The starting design is a nanobody that sits along a strand of its target, a CENP-V/GFA domain-containing protein from Rhodospirillales, mainly using CDR2 and CDR3. The structures and binding effects described here all come from computation rather than measurement.

Target sequence: MSEGFLTGRCACGAFRYCFDPTGAVTDYCHCETCRRWSGAPVTAWAQVPRDRFEILAGTTKTFRSSPAAERHFCPECGSPVYMSGGDTIGIMLGTVDDASGLSPTAHGFETARLAWLHIEDGLPRWPKAPPYDEK

Starting nanobody: QVQLQESGGGLVQPGGSLRLSCAASGSDISSKAIGWYRQAPGKQREQVATISTFGVVFYADSVKGRFTISRDNAKNTVYLQMNSLKPEDTAVYYCNARDKGWPSDRGGSWGQGTQVTVSS

Predicted starting complex, target first:
Amino acid sequence: MSEGFLTGRCACGAFRYCFDPTGAVTDYCHCETCRRWSGAPVTAWAQVPRDRFEILAGTTKTFRSSPAAERHFCPECGSPVYMSGGDTIGIMLGTVDDASGLSPTAHGFETARLAWLHIEDGLPRWPKAPPYDEK
Amino acid sequence: QVQLQESGGGLVQPGGSLRLSCAASGSDISSKAIGWYRQAPGKQREQVATISTFGVVFYADSVKGRFTISRDNAKNTVYLQMNSLKPEDTAVYYCNARDKGWPSDRGGSWGQGTQVTVSS
């Protein structure tokens, strides 16, 4: 087992990946697209450069949710697993085998948050995407 | 462009061992994920094992505990050690090399394959 790398998979195990989490940007996303795609009231993500992400097994089916973003899910079980765009991979934290070191650092799209969902963490909350992508 | 050549196949009795090699030329495999696949007559090609550029390994359930994938970047070669071979392991074995960060359903370079036959 390699030190410093994390692994993940879809629910059925047909799709498996690994990634280098060094410098990952982690956040919650409350936006409607993420909610509808995942079926969950909020999603959590780790963003890494494309060259830190590798597929170990299986393939995904894709949904292009915008000109810049392609969402990947397992064709066997339907699990949302990651999003690709440009030089960045966004990994669904719920698919990571051990995400204990990847706690979110901000909330994105706070204006779209479901009013009954309370996450009392004191983190920065942005009305749209957190500014990390611009830095 | 990477070019791959498999070797080490042959005829072996059940319970025997073979070591397959996937020698690469034209490009350095240290930047590539390498996988072993196999295809028996009349069947779909199936993934057997993968080793990432970071050394993370994957094995199909049917070979776990019996097969070991390893990488020697200095020799630009990936190996598949196959122990406790069974007649069901009979197939042409292929290696495949893919660039990291590109989770393509297509692409990468394939070798021409090496035959493994486990006699019953």

Numbering runs sequentially along each chain, with no antibody scheme. The strand spans target Phe53 to Ala57. The binder hydrogen-bonds to its backbone through Gln47, Thr50, Arg98 and Gly101, and to target Glu54 through Thr53. Alongside, binder Phe54 and Val56 rest against target Phe5 and Cys18.

Predicted affinity following D105G turns out about the same. Binder Asp105, in CDR3, leans on target Thr59, while glycine makes no lasting contact. That interaction appears dispensable, and the working design keeps its aspartate.

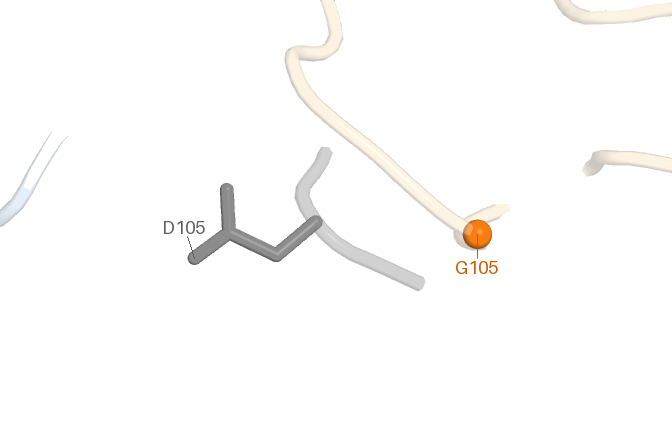
D105G, with the old binder laid onto the new pose and no target residue near enough to draw; close-ups show old side chains in gray, new ones in orange and target residues in blue. These views use one predicted model apiece and draw its polar contacts as dashes; some don't hold up in repeat predictions, and the text doesn't count them.

Mutant S52A/F58W behaves as an improved binder in the prediction. Both edits are in CDR2. Ser52 only grazes target Cys18, Glu54 and Leu56, whereas alanine settles against Glu54. Phe58 touches target Arg16 and Ala57, and tryptophan keeps just Ala57. Shedding a hydroxyl in a close space may help, as may the broader ring, but their effects cannot be separated. Both enter the working design.

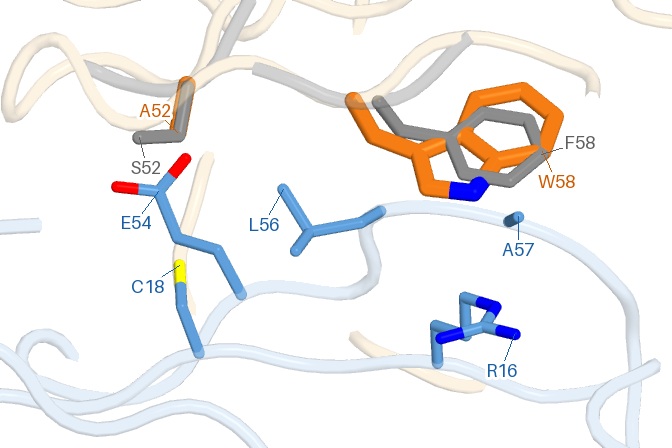
S52A/F58W with target Arg16, Cys18, Glu54, Leu56 and Ala57.

With T53Y, the target is expected to find the nanobody a looser partner. Binder Thr53 holds target Glu54 through its backbone, its hydroxyl and close packing. Tyrosine retains only the backbone hydrogen bond, probably because its hydroxyl sits too far out. Binder Lys100 also loses touch with Glu54, and binder Gly101 loses its bond to target Arg50. Threonine stays.

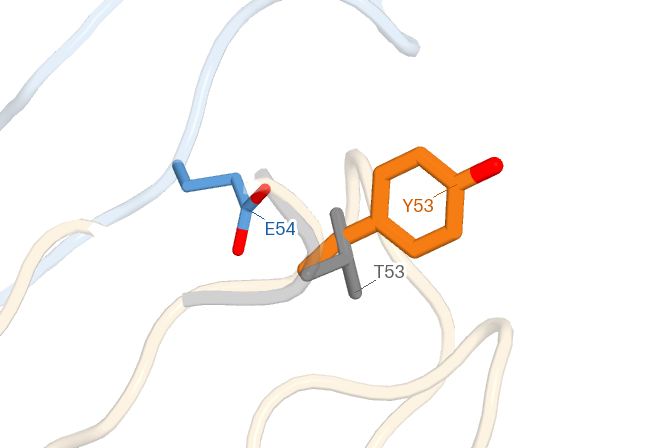
T53Y beside target Glu54.

In this binder, A52D/G101A sharply reduces predicted binding. Beforehand, Ala52 touches target Glu54, and the backbone of CDR3 Gly101 bonds to target Arg50 and Phe53. The mutant has no reliable pose, so its contacts cannot be read. Either the added charge or the loss of glycine's flexibility could be responsible, and neither edit is kept.

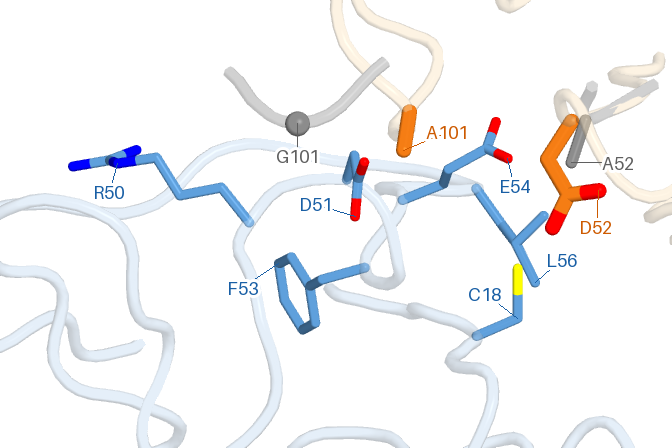
A52D/G101A laid onto the earlier design's pose, with target Cys18, Arg50, Asp51, Phe53, Glu54 and Leu56.

The computed affinity of R98S/G101M trails that of the working design. In CDR3, Arg98 reaches the backbone of target Ile55, while the much shorter serine finds no steady partner. Methionine lies against target Arg50 and Asp51 but lacks Gly101's backbone bonds, and binder Lys100 slips off target Glu54. The new packing seems a poor trade for those hydrogen bonds, though neither edit can be blamed individually. Both are dropped.

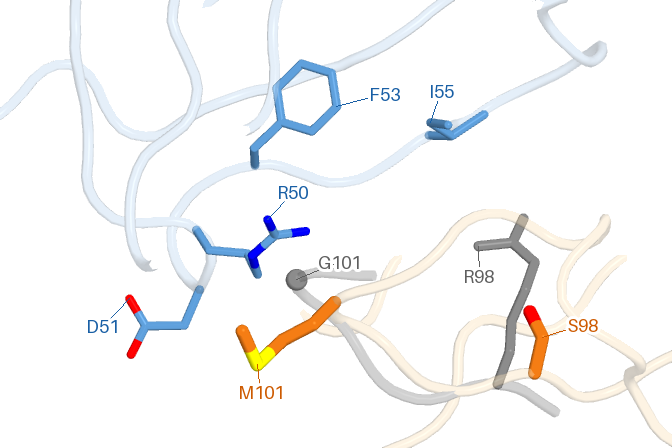
R98S/G101M with target Arg50, Asp51, Phe53 and Ile55.

Modelled affinity following A52D alone comes out far lower, again without a trustworthy pose. Binder Ala52 sits against target Glu54, so aspartate would plausibly crowd the spot and put two negative charges together. This edit is enough to account for the earlier double mutant's result, which leaves the effect of G101A unknown. Alanine stays.

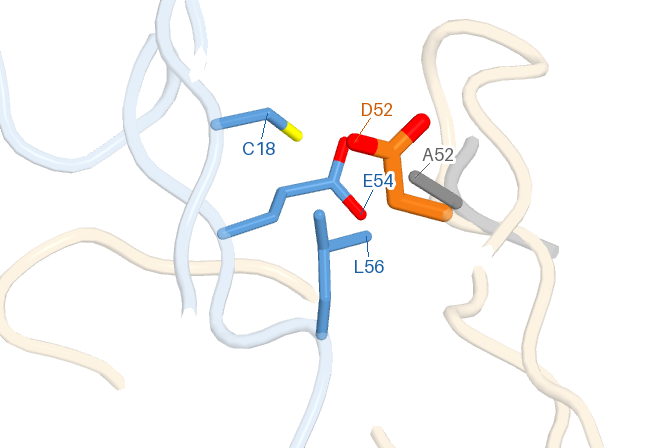
A52D laid onto the earlier design's pose, with target Cys18, Glu54 and Leu56.

Mutant F54H is predicted to be a compromised binder. In the working design, CDR2 Phe54 lies against target Phe5, Arg52 and Glu54, while histidine touches only Phe5. Its more polar ring is probably a poorer match for the greasy surface around that target phenylalanine. The edit is discarded.

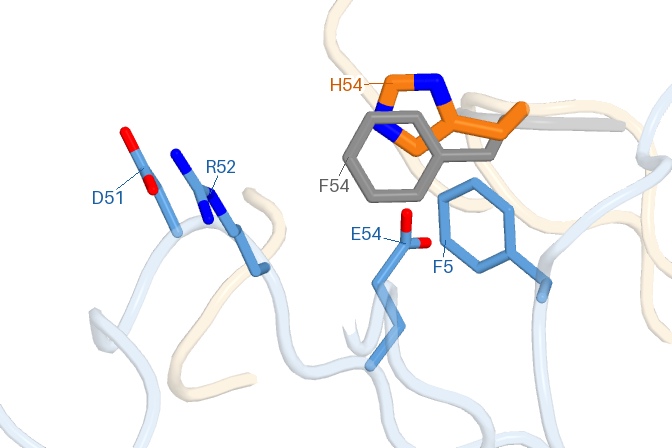
F54H with target Phe5, Asp51, Arg52 and Glu54.

If F54E is engineered in, the target should find a weaker partner, according to the prediction. Glutamate likewise keeps target Phe5 and gives up Arg52 and Glu54, with no salt bridge to the arginine. A carboxylate is costly to strip of water, and the nearby target Asp51 and Glu54 may repel it. The binder keeps Phe54.

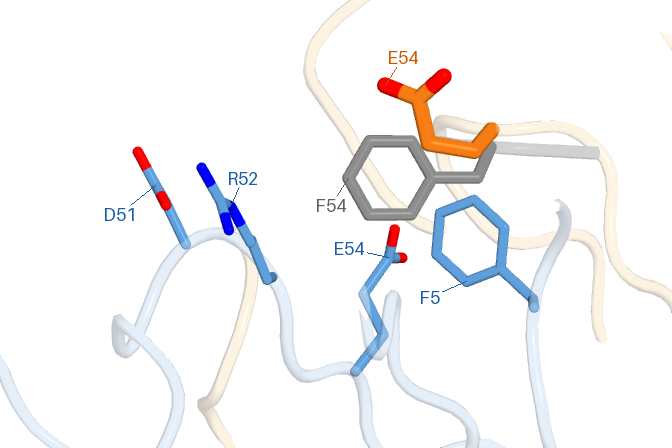
F54E with target Phe5, Asp51, Arg52 and Glu54.

T50V/S104N reduces computed binding. Valine preserves CDR2 Thr50's contact with target Leu56, but has no hydroxyl to bond to that residue's backbone. In CDR3, Ser104 brushes target Ile55 and Tyr82, and asparagine is just as peripheral near Ile55, Gly58 and Thr59. Framework Gln47 also loses a bond to the backbone of target Gly58. The missing hydroxyl is the likelier cause, although it is not tested alone. Neither edit carries forward.

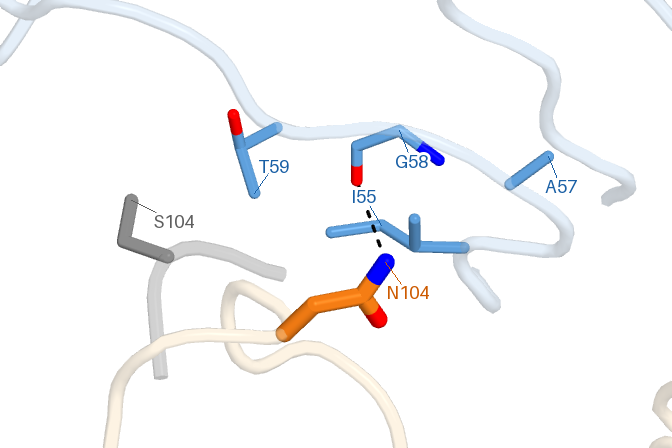
S104N, with the old binder laid onto the new pose, near target Ile55, Ala57, Gly58 and Thr59.

The predicted affinity conferred by F54D falls far below that of the working design. Binder Phe54's contacts with target Phe5, Arg52 and Glu54 give way to no dependable pose at all. Aspartate carries its charge closer to the backbone than glutamate does and offers less hydrocarbon, which may explain the heavier penalty. It is not kept.

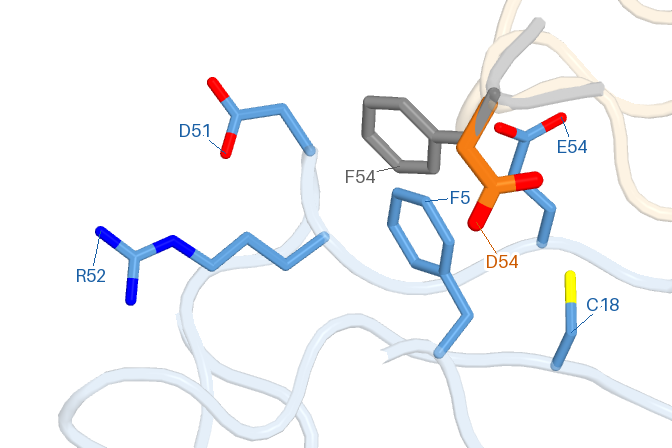
F54D laid onto the earlier design's pose, with target Phe5, Cys18, Asp51, Arg52 and Glu54.

Computed affinity following K100P turns out higher. In the working design, CDR3 Lys100 rests on target Glu54 without forming a salt bridge, while proline fits against both Asp51 and Glu54. Despite those acidic neighbors, a positive charge appears unnecessary here. Proline may also stiffen the loop next to binder Gly101 and its backbone bonds. K100P joins the working design.

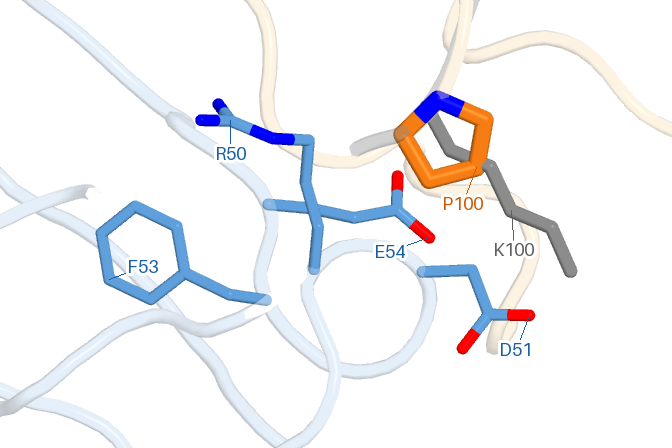
K100P with target Arg50, Asp51, Phe53 and Glu54.

Mutant F54Y/W102H is modelled as a severely compromised binder. Binder Phe54 now touches target Phe5, Cys18, Phe19, Arg52 and Glu54, of which tyrosine keeps only Phe5. CDR3 Trp102 lies against target Arg50, whereas histidine merely skims Ile55. Binder Pro100 loses target Asp51, and binder Arg106 loses a salt bridge to target Glu70. Binder Gln47 and Trp58 pick up target Ala57 and Arg16, respectively, suggesting a shifted pose. The added hydroxyl, the smaller CDR3 ring or both could be at fault, and both edits are dropped.

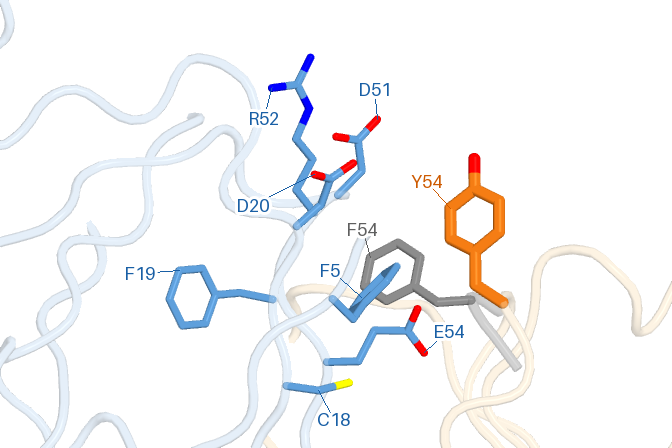
F54Y with target Phe5, Cys18, Phe19, Asp20, Asp51, Arg52 and Glu54.

With A33T, the target is predicted to gain a tighter partner. Ala33, in CDR1, hardly reaches target Glu54, but threonine hydrogen-bonds to it. A short hydroxyl side chain seems well placed to complement the bond that binder Thr53 already makes to this glutamate. The working design takes A33T.

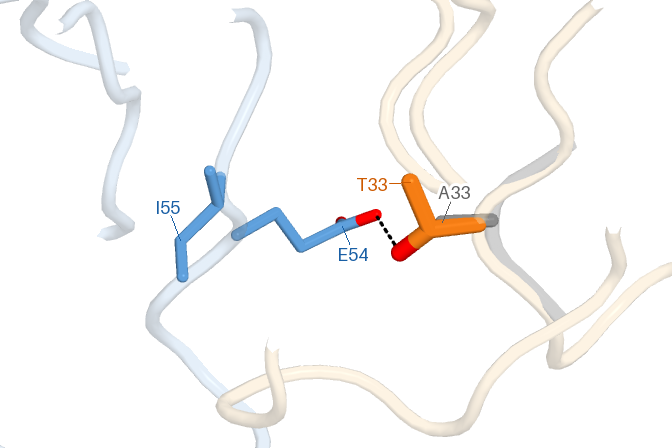
A33T with target Glu54 and Ile55.

In this binder, F54V does not appreciably alter predicted binding. Phenylalanine contacts target Phe5, Cys18, Phe19 and Glu54, and valine only Phe5. Histidine and glutamate were reduced to the same partner and fared worse, so contacts alone do not explain the difference. Staying nonpolar probably matters more than size, though valine is tested in a later background. The working design retains Phe54.

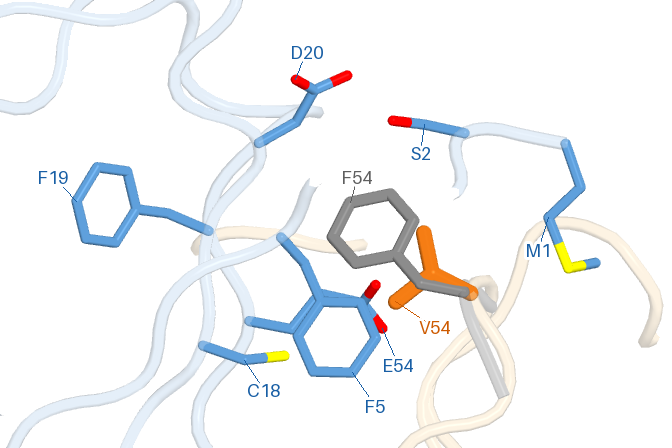
F54V with target Met1, Ser2, Phe5, Cys18, Phe19, Asp20 and Glu54.

The expected affinity of P103T roughly equals that of the working design. CDR3 Pro103 sits against target Ile55, and threonine keeps that contact while adding Thr59. As with D105G, touching target Thr59 seems to count for little. Proline stays.

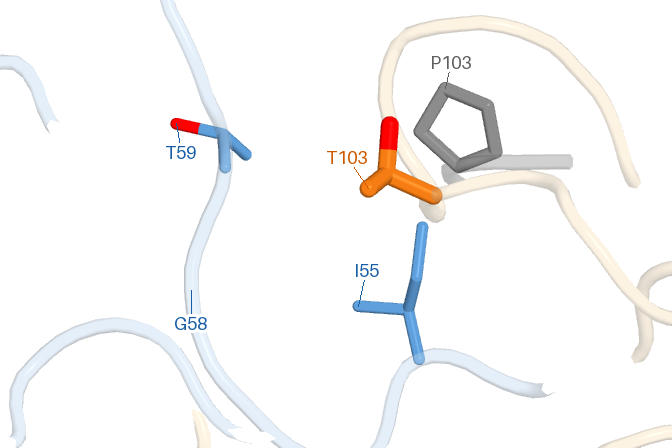
P103T with target Ile55, Gly58 and Thr59.

The best design overall is A33T/S52A/F58W/K100P, which has a confidently modelled interface and is predicted to bind far better than the start.

Final nanobody: QVQLQESGGGLVQPGGSLRLSCAASGSDISSKTIGWYRQAPGKQREQVATIATFGVVWYADSVKGRFTISRDNAKNTVYLQMNSLKPEDTAVYYCNARDPGWPSDRGGSWGQGTQVTVSS

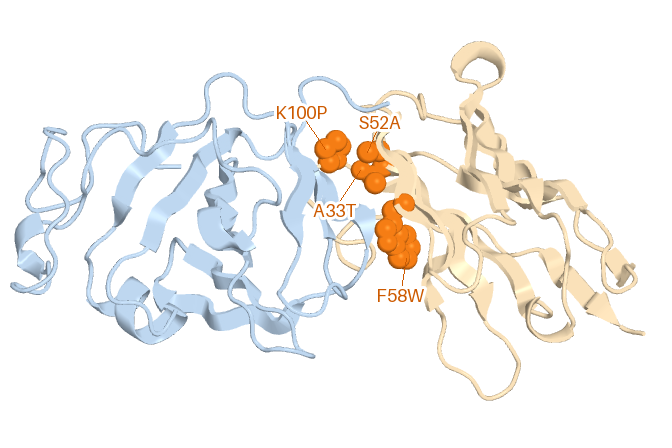
The final complex, with the target pale blue, the binder pale orange and side chains that differ from the start as orange spheres.

For this target, the predictions favor a binder that satisfies the backbone from target Arg50 to Gly58, here through binder Gln47, Thr50, Arg98 and Gly101. Around target Glu54, they favor short hydroxyl side chains at binder positions 33 and 53 and compact nonpolar ones at 52 and 100. Binder position 54 prefers a hydrophobic residue facing target Phe5, either phenylalanine or valine. Binder Trp58 over target Leu56 and Ala57, Trp102 against target Arg50, and Arg106 paired with target Glu70 round out the interface, though none is tested alone. Binder positions 103 and 105 tolerate the edits tried. The things to avoid are aspartate at binder position 52, a bulky ring at 53, polar or acidic side chains at 54, and probably any edit that gives up hydrogen bonds to the target's backbone.